# Editing a minibinder against a DUF2017 family protein

Target, a DUF2017 family protein from Microbacteriaceae: MNLTTERLIKLRADAQLERDTFLEHRVRMGEDPSVAYDLVPQVDELVVLTLRDEMLEERGQLAEYELARLAASSGSADADVHRANADRVEFELLREIAESVPELTVAVWRSADRLDL

Starting minibinder: SVDKEEIIDLLEEIIEAAKEAGVDPEDIEKLREIAAEFASSSSPTVPLSTPEMELLVRVIRKLRKKNRSYRYLYFRLQRIFSQ

Co-folded model of the target and the binder:
């Protein structure tokens, strides 16, 4: 992927708006604002998620990926398999993002730390 | 299975967002039928079938195409399943 400086600036601006919305909804649902602030992804982490989702959508795999993540959260016998598969897919995409967009390397590492190894 | 009250609250929020965003009325009606079915249950938890999960993911994706800020609805869905 080729990401221009102009595109990255736009992605960050959009991610800030998304983060503000996310915070508003968590507080409306009754969370303490200070707790909600710590739990919402940071701006560059949201940019990474957006790029990951775009890559999956270009490959026609976004819906399948999101369903796998839901199945991974289930109590079914297959949950661990779904999680392992989804983690592997996400790790490959995160690696590609870090290689293509060095400015996002820290955010990629923070996102990758959430994967079950 | 998922917490009944939490999934109904999420469904109602998705329905309202979908109405405002102009998502297909057929999908909105299916979501209302699911919410009504869950509301009629006496159990504190309800099962969410594969077709129902597919519908939720599809509607949330349509919302996100109109406004990326709707991604929080998918995060709420994930959280409900992880409980």

Every structure and every effect on binding described here was predicted by computation, and none was measured.

## Phe81Leu

Replacing Phe81 with leucine in the binder's helix 4 was predicted to be advantageous. The phenylalanine had rested against target Leu70, whereas the leucine reached both Leu70 and Ser73. Elsewhere, binder Met53 came into contact with target Leu70, and binder Arg71 lost a hydrogen bond to the backbone of target Leu49. A branched aliphatic side chain may have fitted this helical surface more easily than a flat ring. The candidate became the incumbent, the best design so far and the basis for the next edit.

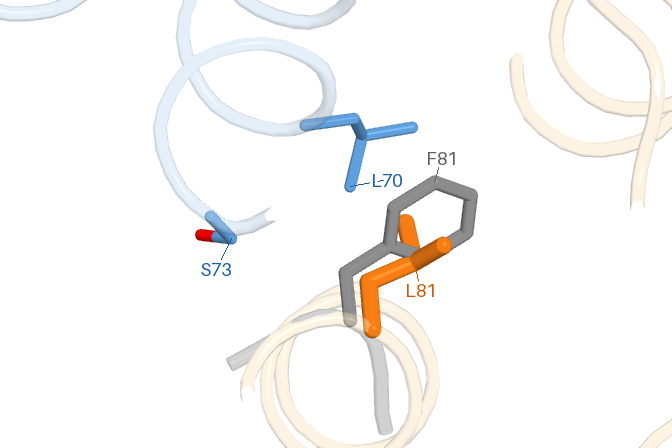
Phe81Leu beside target Leu70 and Ser73, with the old side chain in gray, the new one in orange and target residues in blue. In every panel, a dashed line is a polar contact in that particular model; some don't hold up in repeat predictions, and the text doesn't count them.

## Lys65Arg

Lys65Arg, in helix 3, was predicted to be tolerated, with no real change in binding. Lysine and arginine each formed a salt bridge with target Glu57, which suggested that either positively charged group could serve this partner. The incumbent kept its lysine.

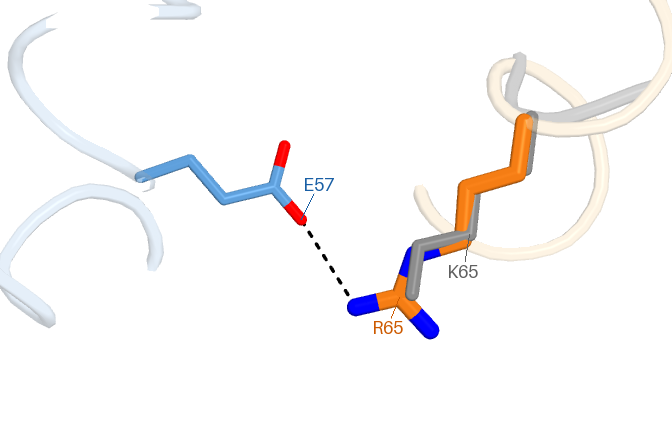
Lys65Arg on the binder, shown with target Glu57.

## Arg64Phe

The prediction for Arg64Phe, also in helix 3, was that it would be severely damaging. Arg64 had formed salt bridges with target Asp53 and Glu66. With phenylalanine there, the binder could not be placed reliably on the target, so no new contacts could be described. The likely cause was the removal of a positive charge from between two carboxylates, although the bulk of the ring may also have mattered. The edit was discarded.

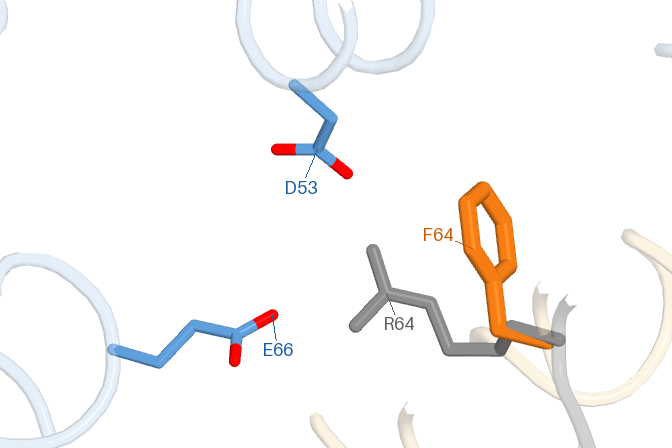
Arg64Phe, shown with target Asp53 and Glu66.

## Tyr74Phe

Tyr74Phe removed a hydroxyl group from helix 4 and was predicted to be advantageous. The tyrosine had lain against target Glu66 and Leu70 and had hydrogen-bonded to the backbone of that glutamate. Phenylalanine gave up the bond, kept both packing partners and added target Arg69, while binder Gln78 lost its contact with target Leu70. The fit of the ring against the target helix seemed to be worth more than the polar interaction. This candidate became the incumbent.

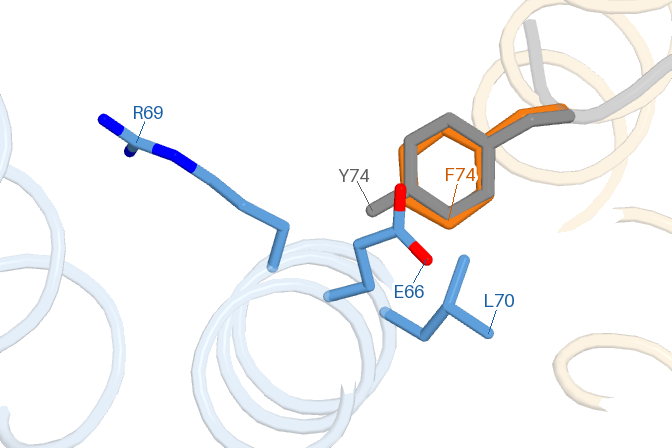
Tyr74Phe with target Glu66, Arg69 and Leu70.

## Ser69Arg

A candidate carrying Ser69Arg in helix 4 came out neutral in the prediction. Serine had touched target Thr21, and arginine did the same. Despite its length and charge, the new side chain found no salt bridge, which may explain why it added nothing. It was not carried forward.

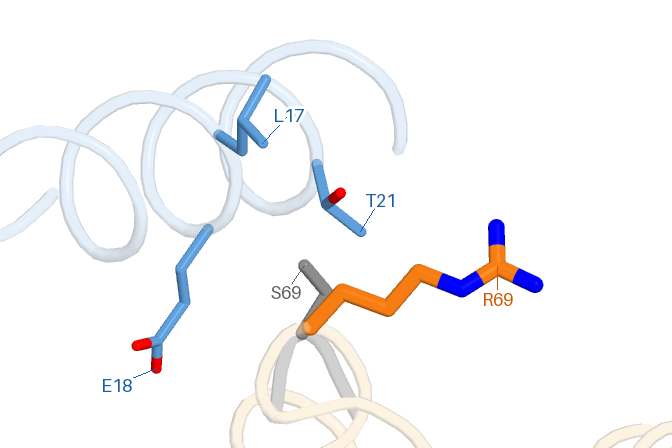
Ser69Arg near target Leu17, Glu18 and Thr21.

## Arg76His

Exchanging Arg76 of helix 4 for histidine was predicted to be tolerated. The arginine had leaned on target His25. The histidine preserved that contact, added a hydrogen bond to the same residue and also reached target Met29. These extra contacts brought no clear gain in modelled binding, and the incumbent stayed as it was.

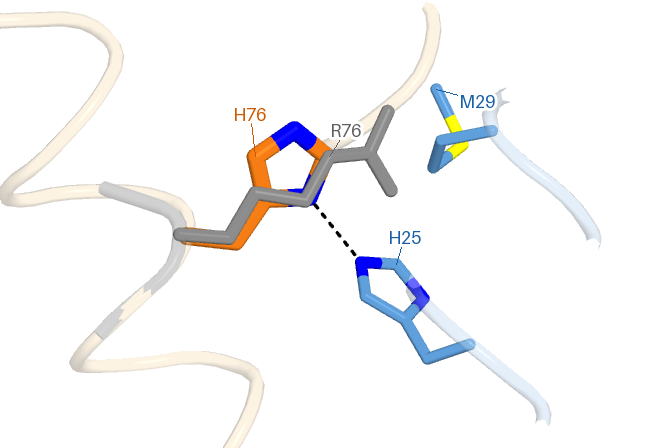
Arg76His alongside target His25 and Met29.

## Arg71Gln

Arg71Gln, in helix 4, was predicted to be highly damaging. The arginine had tied together separate stretches of the target, making salt bridges with Glu18 and Asp53, hydrogen bonds to Thr50 and the backbone of Leu46, and close contact with Glu18 and Leu49. The shorter, uncharged glutamine touched only target Phe22.

Binder Arg68 also changed partners, giving up its salt bridge with target Asp14 for one with Asp53 and a hydrogen bond to Thr50. That rearrangement apparently could not replace a long cationic side chain at position 71, and the incumbent retained its arginine.

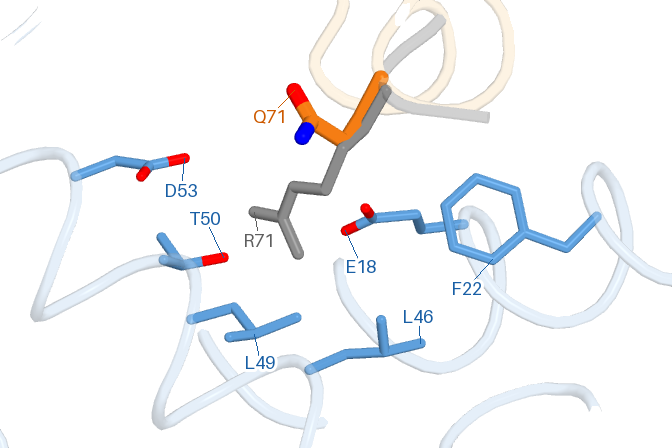
Arg71Gln among target Glu18, Phe22, Leu46, Leu49, Thr50 and Asp53.

## Arg64Lys

Lysine in place of Arg64 was predicted to be tolerated. From the same site in helix 3, it reproduced the salt bridges with target Asp53 and Glu66. Set beside the phenylalanine result, this suggested that the position needed a positive charge on a flexible chain, with no special requirement for arginine's guanidinium group. The incumbent was unchanged.

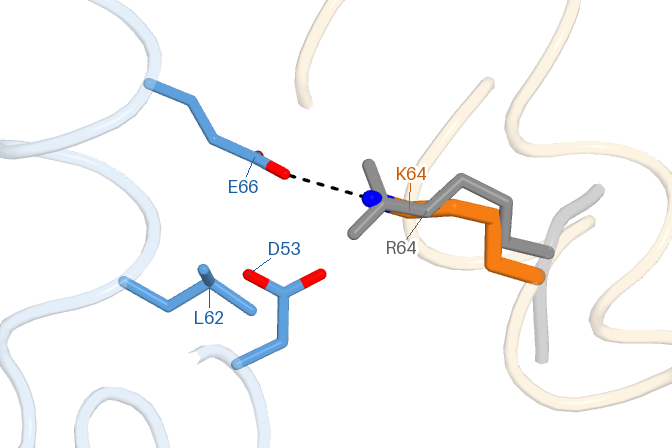
Arg64Lys with target Asp53, Leu62 and Glu66.

## Leu77Gly

Removing a side chain from helix 4 with Leu77Gly was predicted to be damaging. The leucine had sat against target Leu70, which glycine hardly reached. Lost hydrophobic contact was a plausible cause, and glycine's tendency to destabilize helices may have added to it. The edit was dropped.

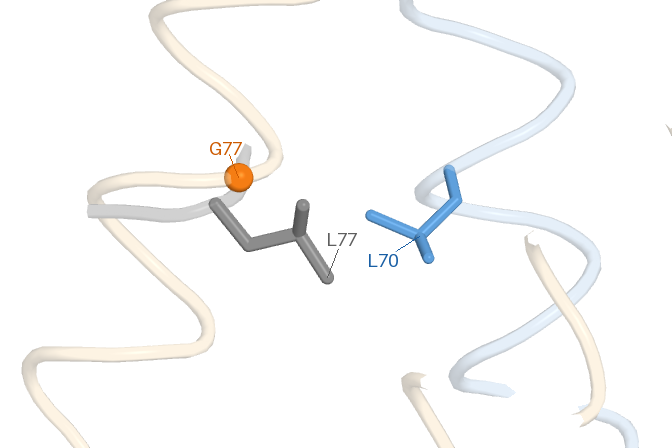
Leu77Gly opposite target Leu70.

## Val57Ala

Val57Ala shortened a side chain in helix 3 and emerged from the prediction as advantageous. Valine had packed against target Leu67, while alanine only grazed target Glu66 and Leu70. The alanine's own contacts therefore did not explain the gain. However, binder Arg61, one helical turn away, now lay against target Glu66, so the smaller residue may have let its neighbors settle more favorably. The candidate took over as the incumbent.

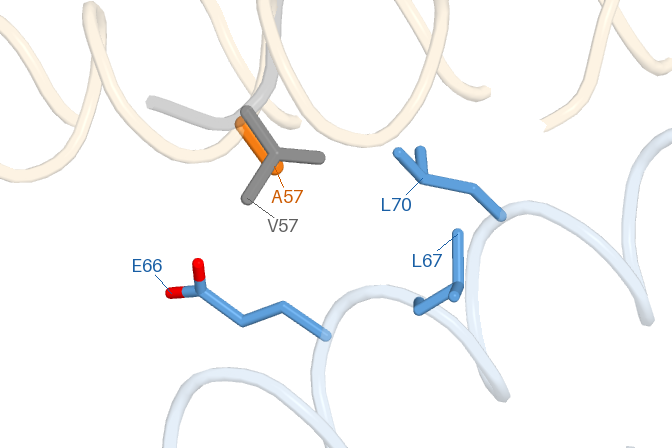
Val57Ala near target Glu66, Leu67 and Leu70.

## Ser69Thr

Predicted binding was essentially unchanged by Ser69Thr in helix 4. In the incumbent, serine both touched target Thr21 and hydrogen-bonded to it. Threonine, with its extra methyl group, spread across target Leu17, Glu18 and Thr21 but lacked the hydrogen bond. The two changes may have offset each other, and the candidate was set aside.

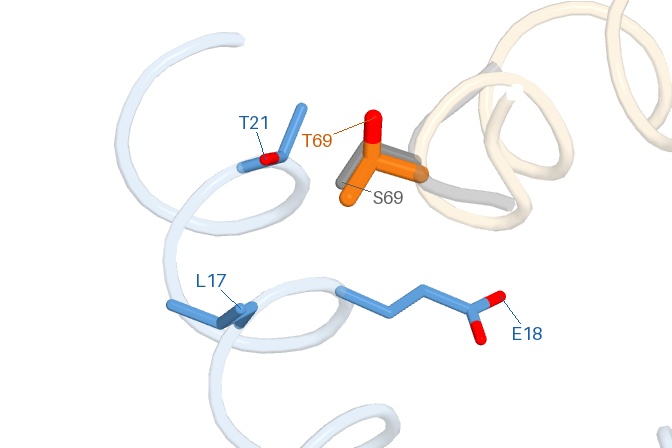
Ser69Thr beside target Leu17, Glu18 and Thr21.

## Arg79Glu

The charge reversal Arg79Glu, in helix 4, was predicted to be tolerated without benefit. Arginine had formed a salt bridge with target Glu31 while sitting close to the positive charge of target Arg26. Glutamate paired with that arginine instead. One ion pair thus replaced another, and relieving the repulsion was apparently too little to register. The incumbent stood.

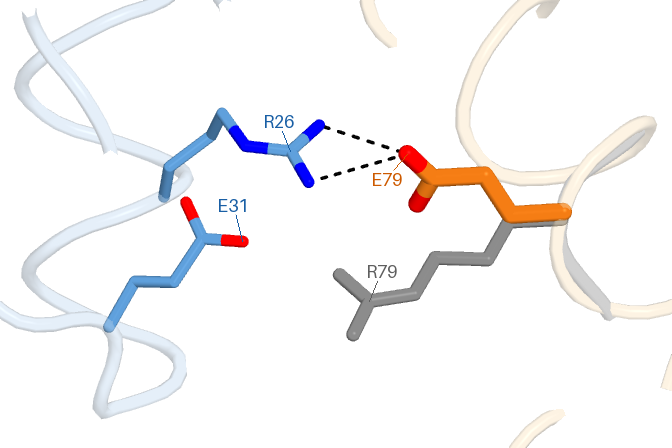
Arg79Glu with target Arg26 and Glu31.

## Lys65Arg, repeated

Lys65Arg was tried again, now with Tyr74Phe and Val57Ala also present, and was again predicted to be neutral. Both side chains bridged from helix 3 to target Glu57, as they had before. The intervening edits had revealed no preference between the two, and lysine remained.

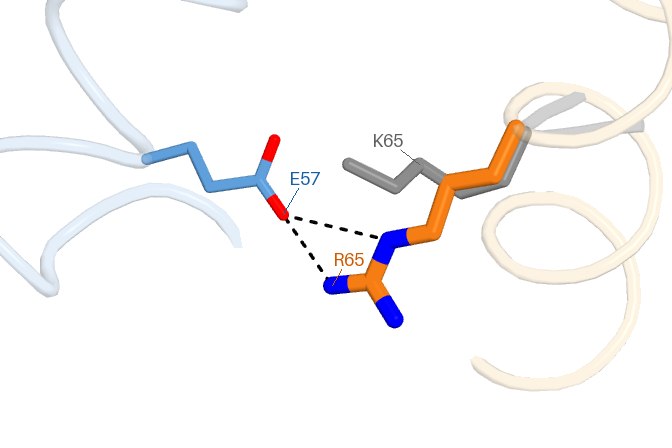
The repeated Lys65Arg edit next to target Glu57.

## Lys19Glu

In helix 1, Lys19Glu had no appreciable predicted effect. Neither residue made a lasting contact with the target, so the reversed charge probably lay too far from the interface to matter. The edit was not kept.

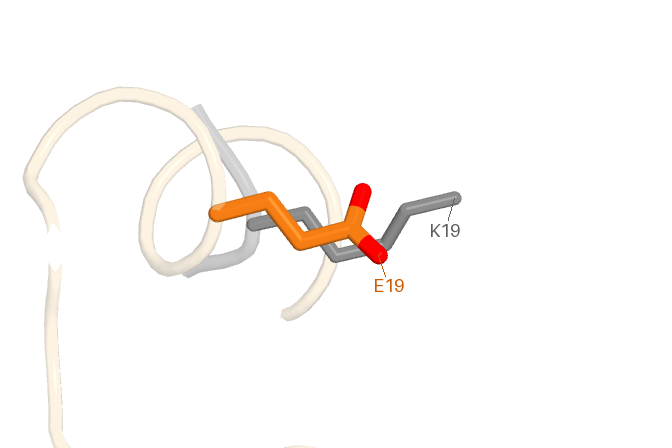
Lys19Glu on the binder, with no target residue near enough to be drawn.

## Arg79Phe

Phenylalanine at position 79 of helix 4, the edit Arg79Phe, was predicted to be tolerated. It removed both the salt bridge with target Glu31 and the like-charge approach to target Arg26, and the ring found no stable partner of its own. This suggested that the arginine's net contribution had been small. The incumbent did not change.

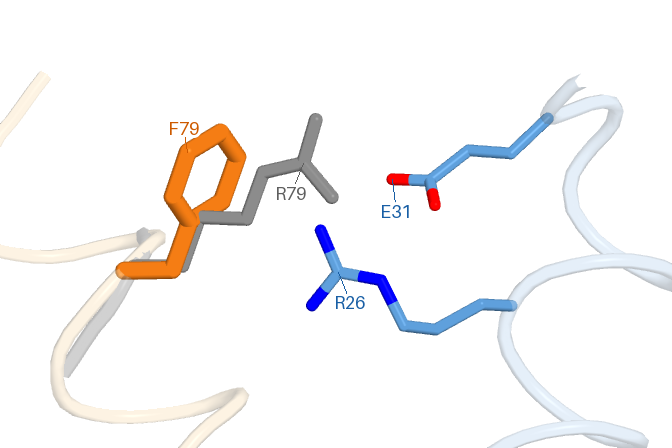
Arg79Phe, shown with target Arg26 and Glu31.

## Tyr72Trp

Enlarging an aromatic residue of helix 4 through Tyr72Trp was tolerated, according to the prediction. Tyrosine had covered target Thr21, Phe22 and His25, whereas tryptophan touched only Phe22. Binder Glu54 also lost its packing against target Leu67, and binder Arg71 lost both its salt bridge with target Asp53 and its unfavorable proximity to target Arg52. The contacts did not readily explain why these losses cost so little. Tyrosine stayed in the incumbent.

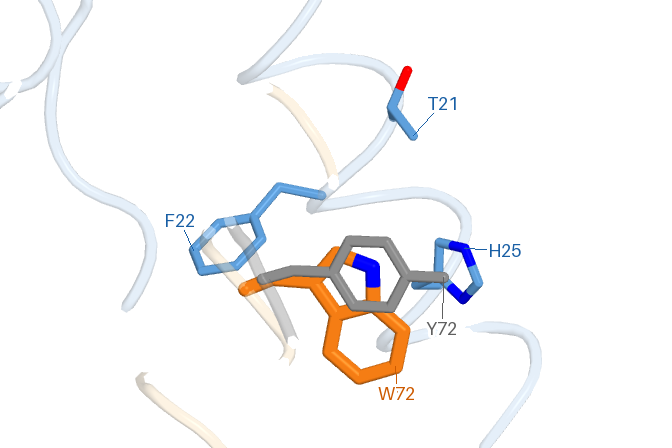
Tyr72Trp with target Thr21, Phe22 and His25.

## Val2Ala, Ser69Thr, Arg76Asp and Arg79Glu

One candidate combined Val2Ala, in a loop at the binder's N terminus, with Ser69Thr, Arg76Asp and Arg79Glu in helix 4, and the set was predicted to be advantageous. Position 2 had no persistent target contact before or after. Binder Thr69 traded serine's hydrogen bond to target Thr21 for broader contact with target Leu17, Glu18 and Thr21. Binder Asp76 stayed against target His25, as arginine had, and added a hydrogen bond to it. Binder Glu79 gave up the bridge to target Glu31 and paired with the formerly repulsive target Arg26. Elsewhere, binder Glu54 no longer packed against target Leu67.

Ser69Thr and Arg79Glu had each been neutral alone, and the other two edits were never isolated, so no single edit could take the credit. Small gains may have accumulated, or two acidic residues together may have suited the surface around target His25 and Arg26 better than two arginines. All four edits passed into the new incumbent.

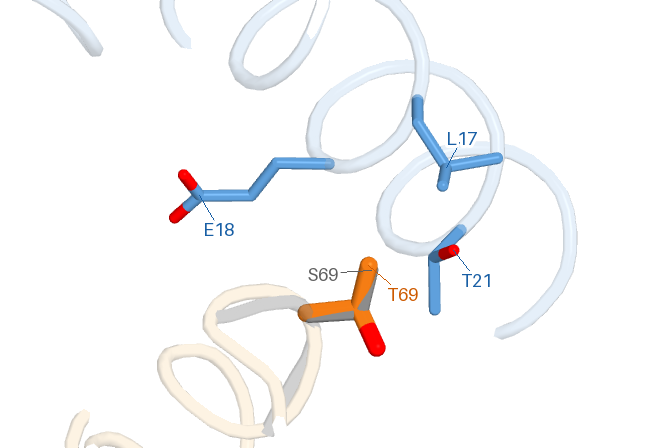
Ser69Thr from the combined candidate, with target Leu17, Glu18 and Thr21.

## Thr69Val

Thr69Val swapped a hydroxyl for a methyl group in helix 4 and was predicted to be neutral. Valine kept the contact with target Thr21 but not those with target Leu17 and Glu18. Neither threonine's hydroxyl nor its wider footprint therefore seemed essential, in keeping with the earlier single edits at this position. The incumbent kept threonine.

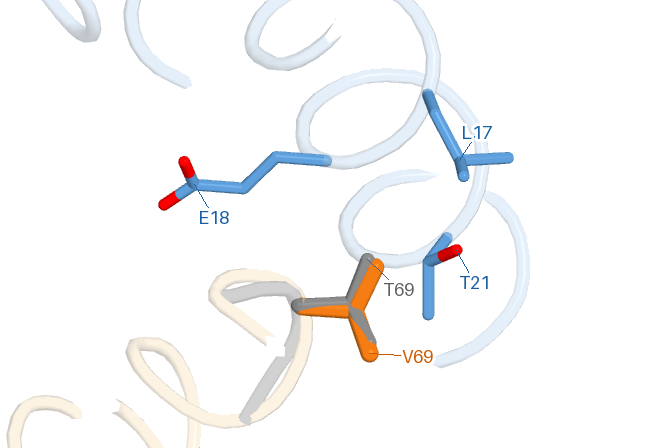
Thr69Val facing target Leu17, Glu18 and Thr21.

## Glu54Asp

Shortening an acidic side chain in helix 3 with Glu54Asp was predicted to be tolerated. By this point the glutamate only brushed target Leu67, and aspartate did likewise, so there was probably little to gain or lose. The edit was not adopted.

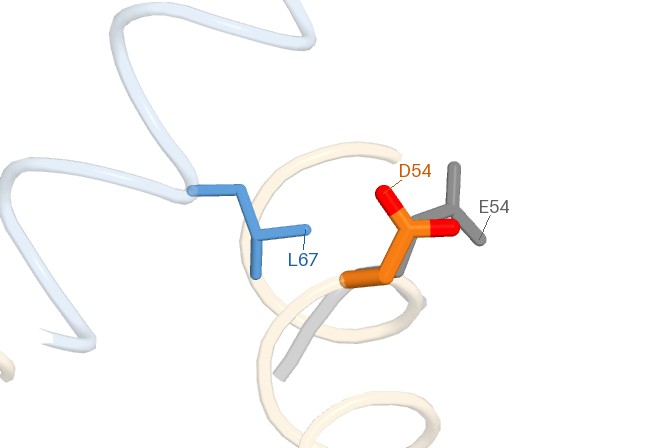
Glu54Asp near target Leu67.

## The final design

The best design overall was the incumbent produced by the four-edit candidate. It carried Val2Ala, Val57Ala, Ser69Thr, Tyr74Phe, Arg76Asp, Arg79Glu and Phe81Leu. Its predicted binding was far better than that of the starting design, and its interface was modelled with confidence.

Final sequence: SADKEEIIDLLEEIIEAAKEAGVDPEDIEKLREIAAEFASSSSPTVPLSTPEMELLARVIRKLRKKNRTYRYLFFDLQEILSQ

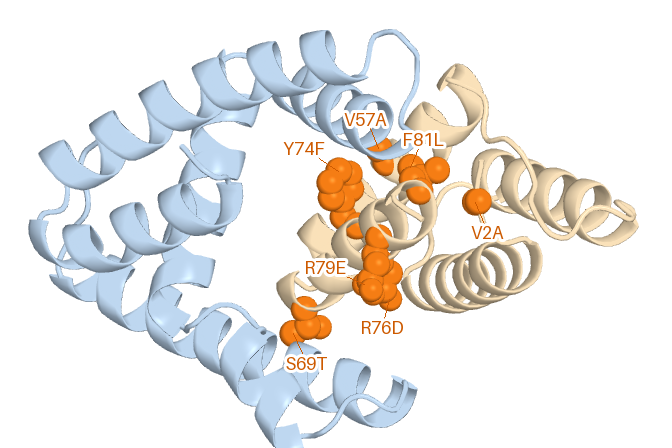
The whole final complex, with the target in pale blue, the binder in pale orange and the side chains that differ from the start as orange spheres.

## What this target wants from a binder

The predictions favored positive charges on helices 3 and 4, facing the target's acidic residues. Binder Arg71, paired with target Glu18 and Asp53, and an arginine or lysine at binder position 64, paired with target Asp53 and Glu66, had the strongest support. Binder Arg61, Lys65 and Arg68 extended this network to target Glu66, Glu57 and Asp14 respectively, although positions 61 and 68 were never edited.

They also favored a hydrophobic cluster around target Leu70, built from binder Met53, Phe74, Leu77 and Leu81. Phenylalanine was preferred to tyrosine at 74, leucine to phenylalanine at 81, and alanine to valine at nearby 57, so fit appeared to count for more than size.

On the other side of the interface, binder Tyr72 and Phe75 laid aromatic rings against target Phe22, and tryptophan was also accepted at 72. Acidic residues at binder positions 76 and 79, facing target His25 and Arg26, were favored only as part of a combination. Binder positions 19, 54, 69, 76 and 79 were indifferent to the single edits tried. The changes to avoid, as far as the predictions went, were replacing the positive charge at 64 or 71 with a neutral side chain and stripping away the hydrophobic side chain at 77.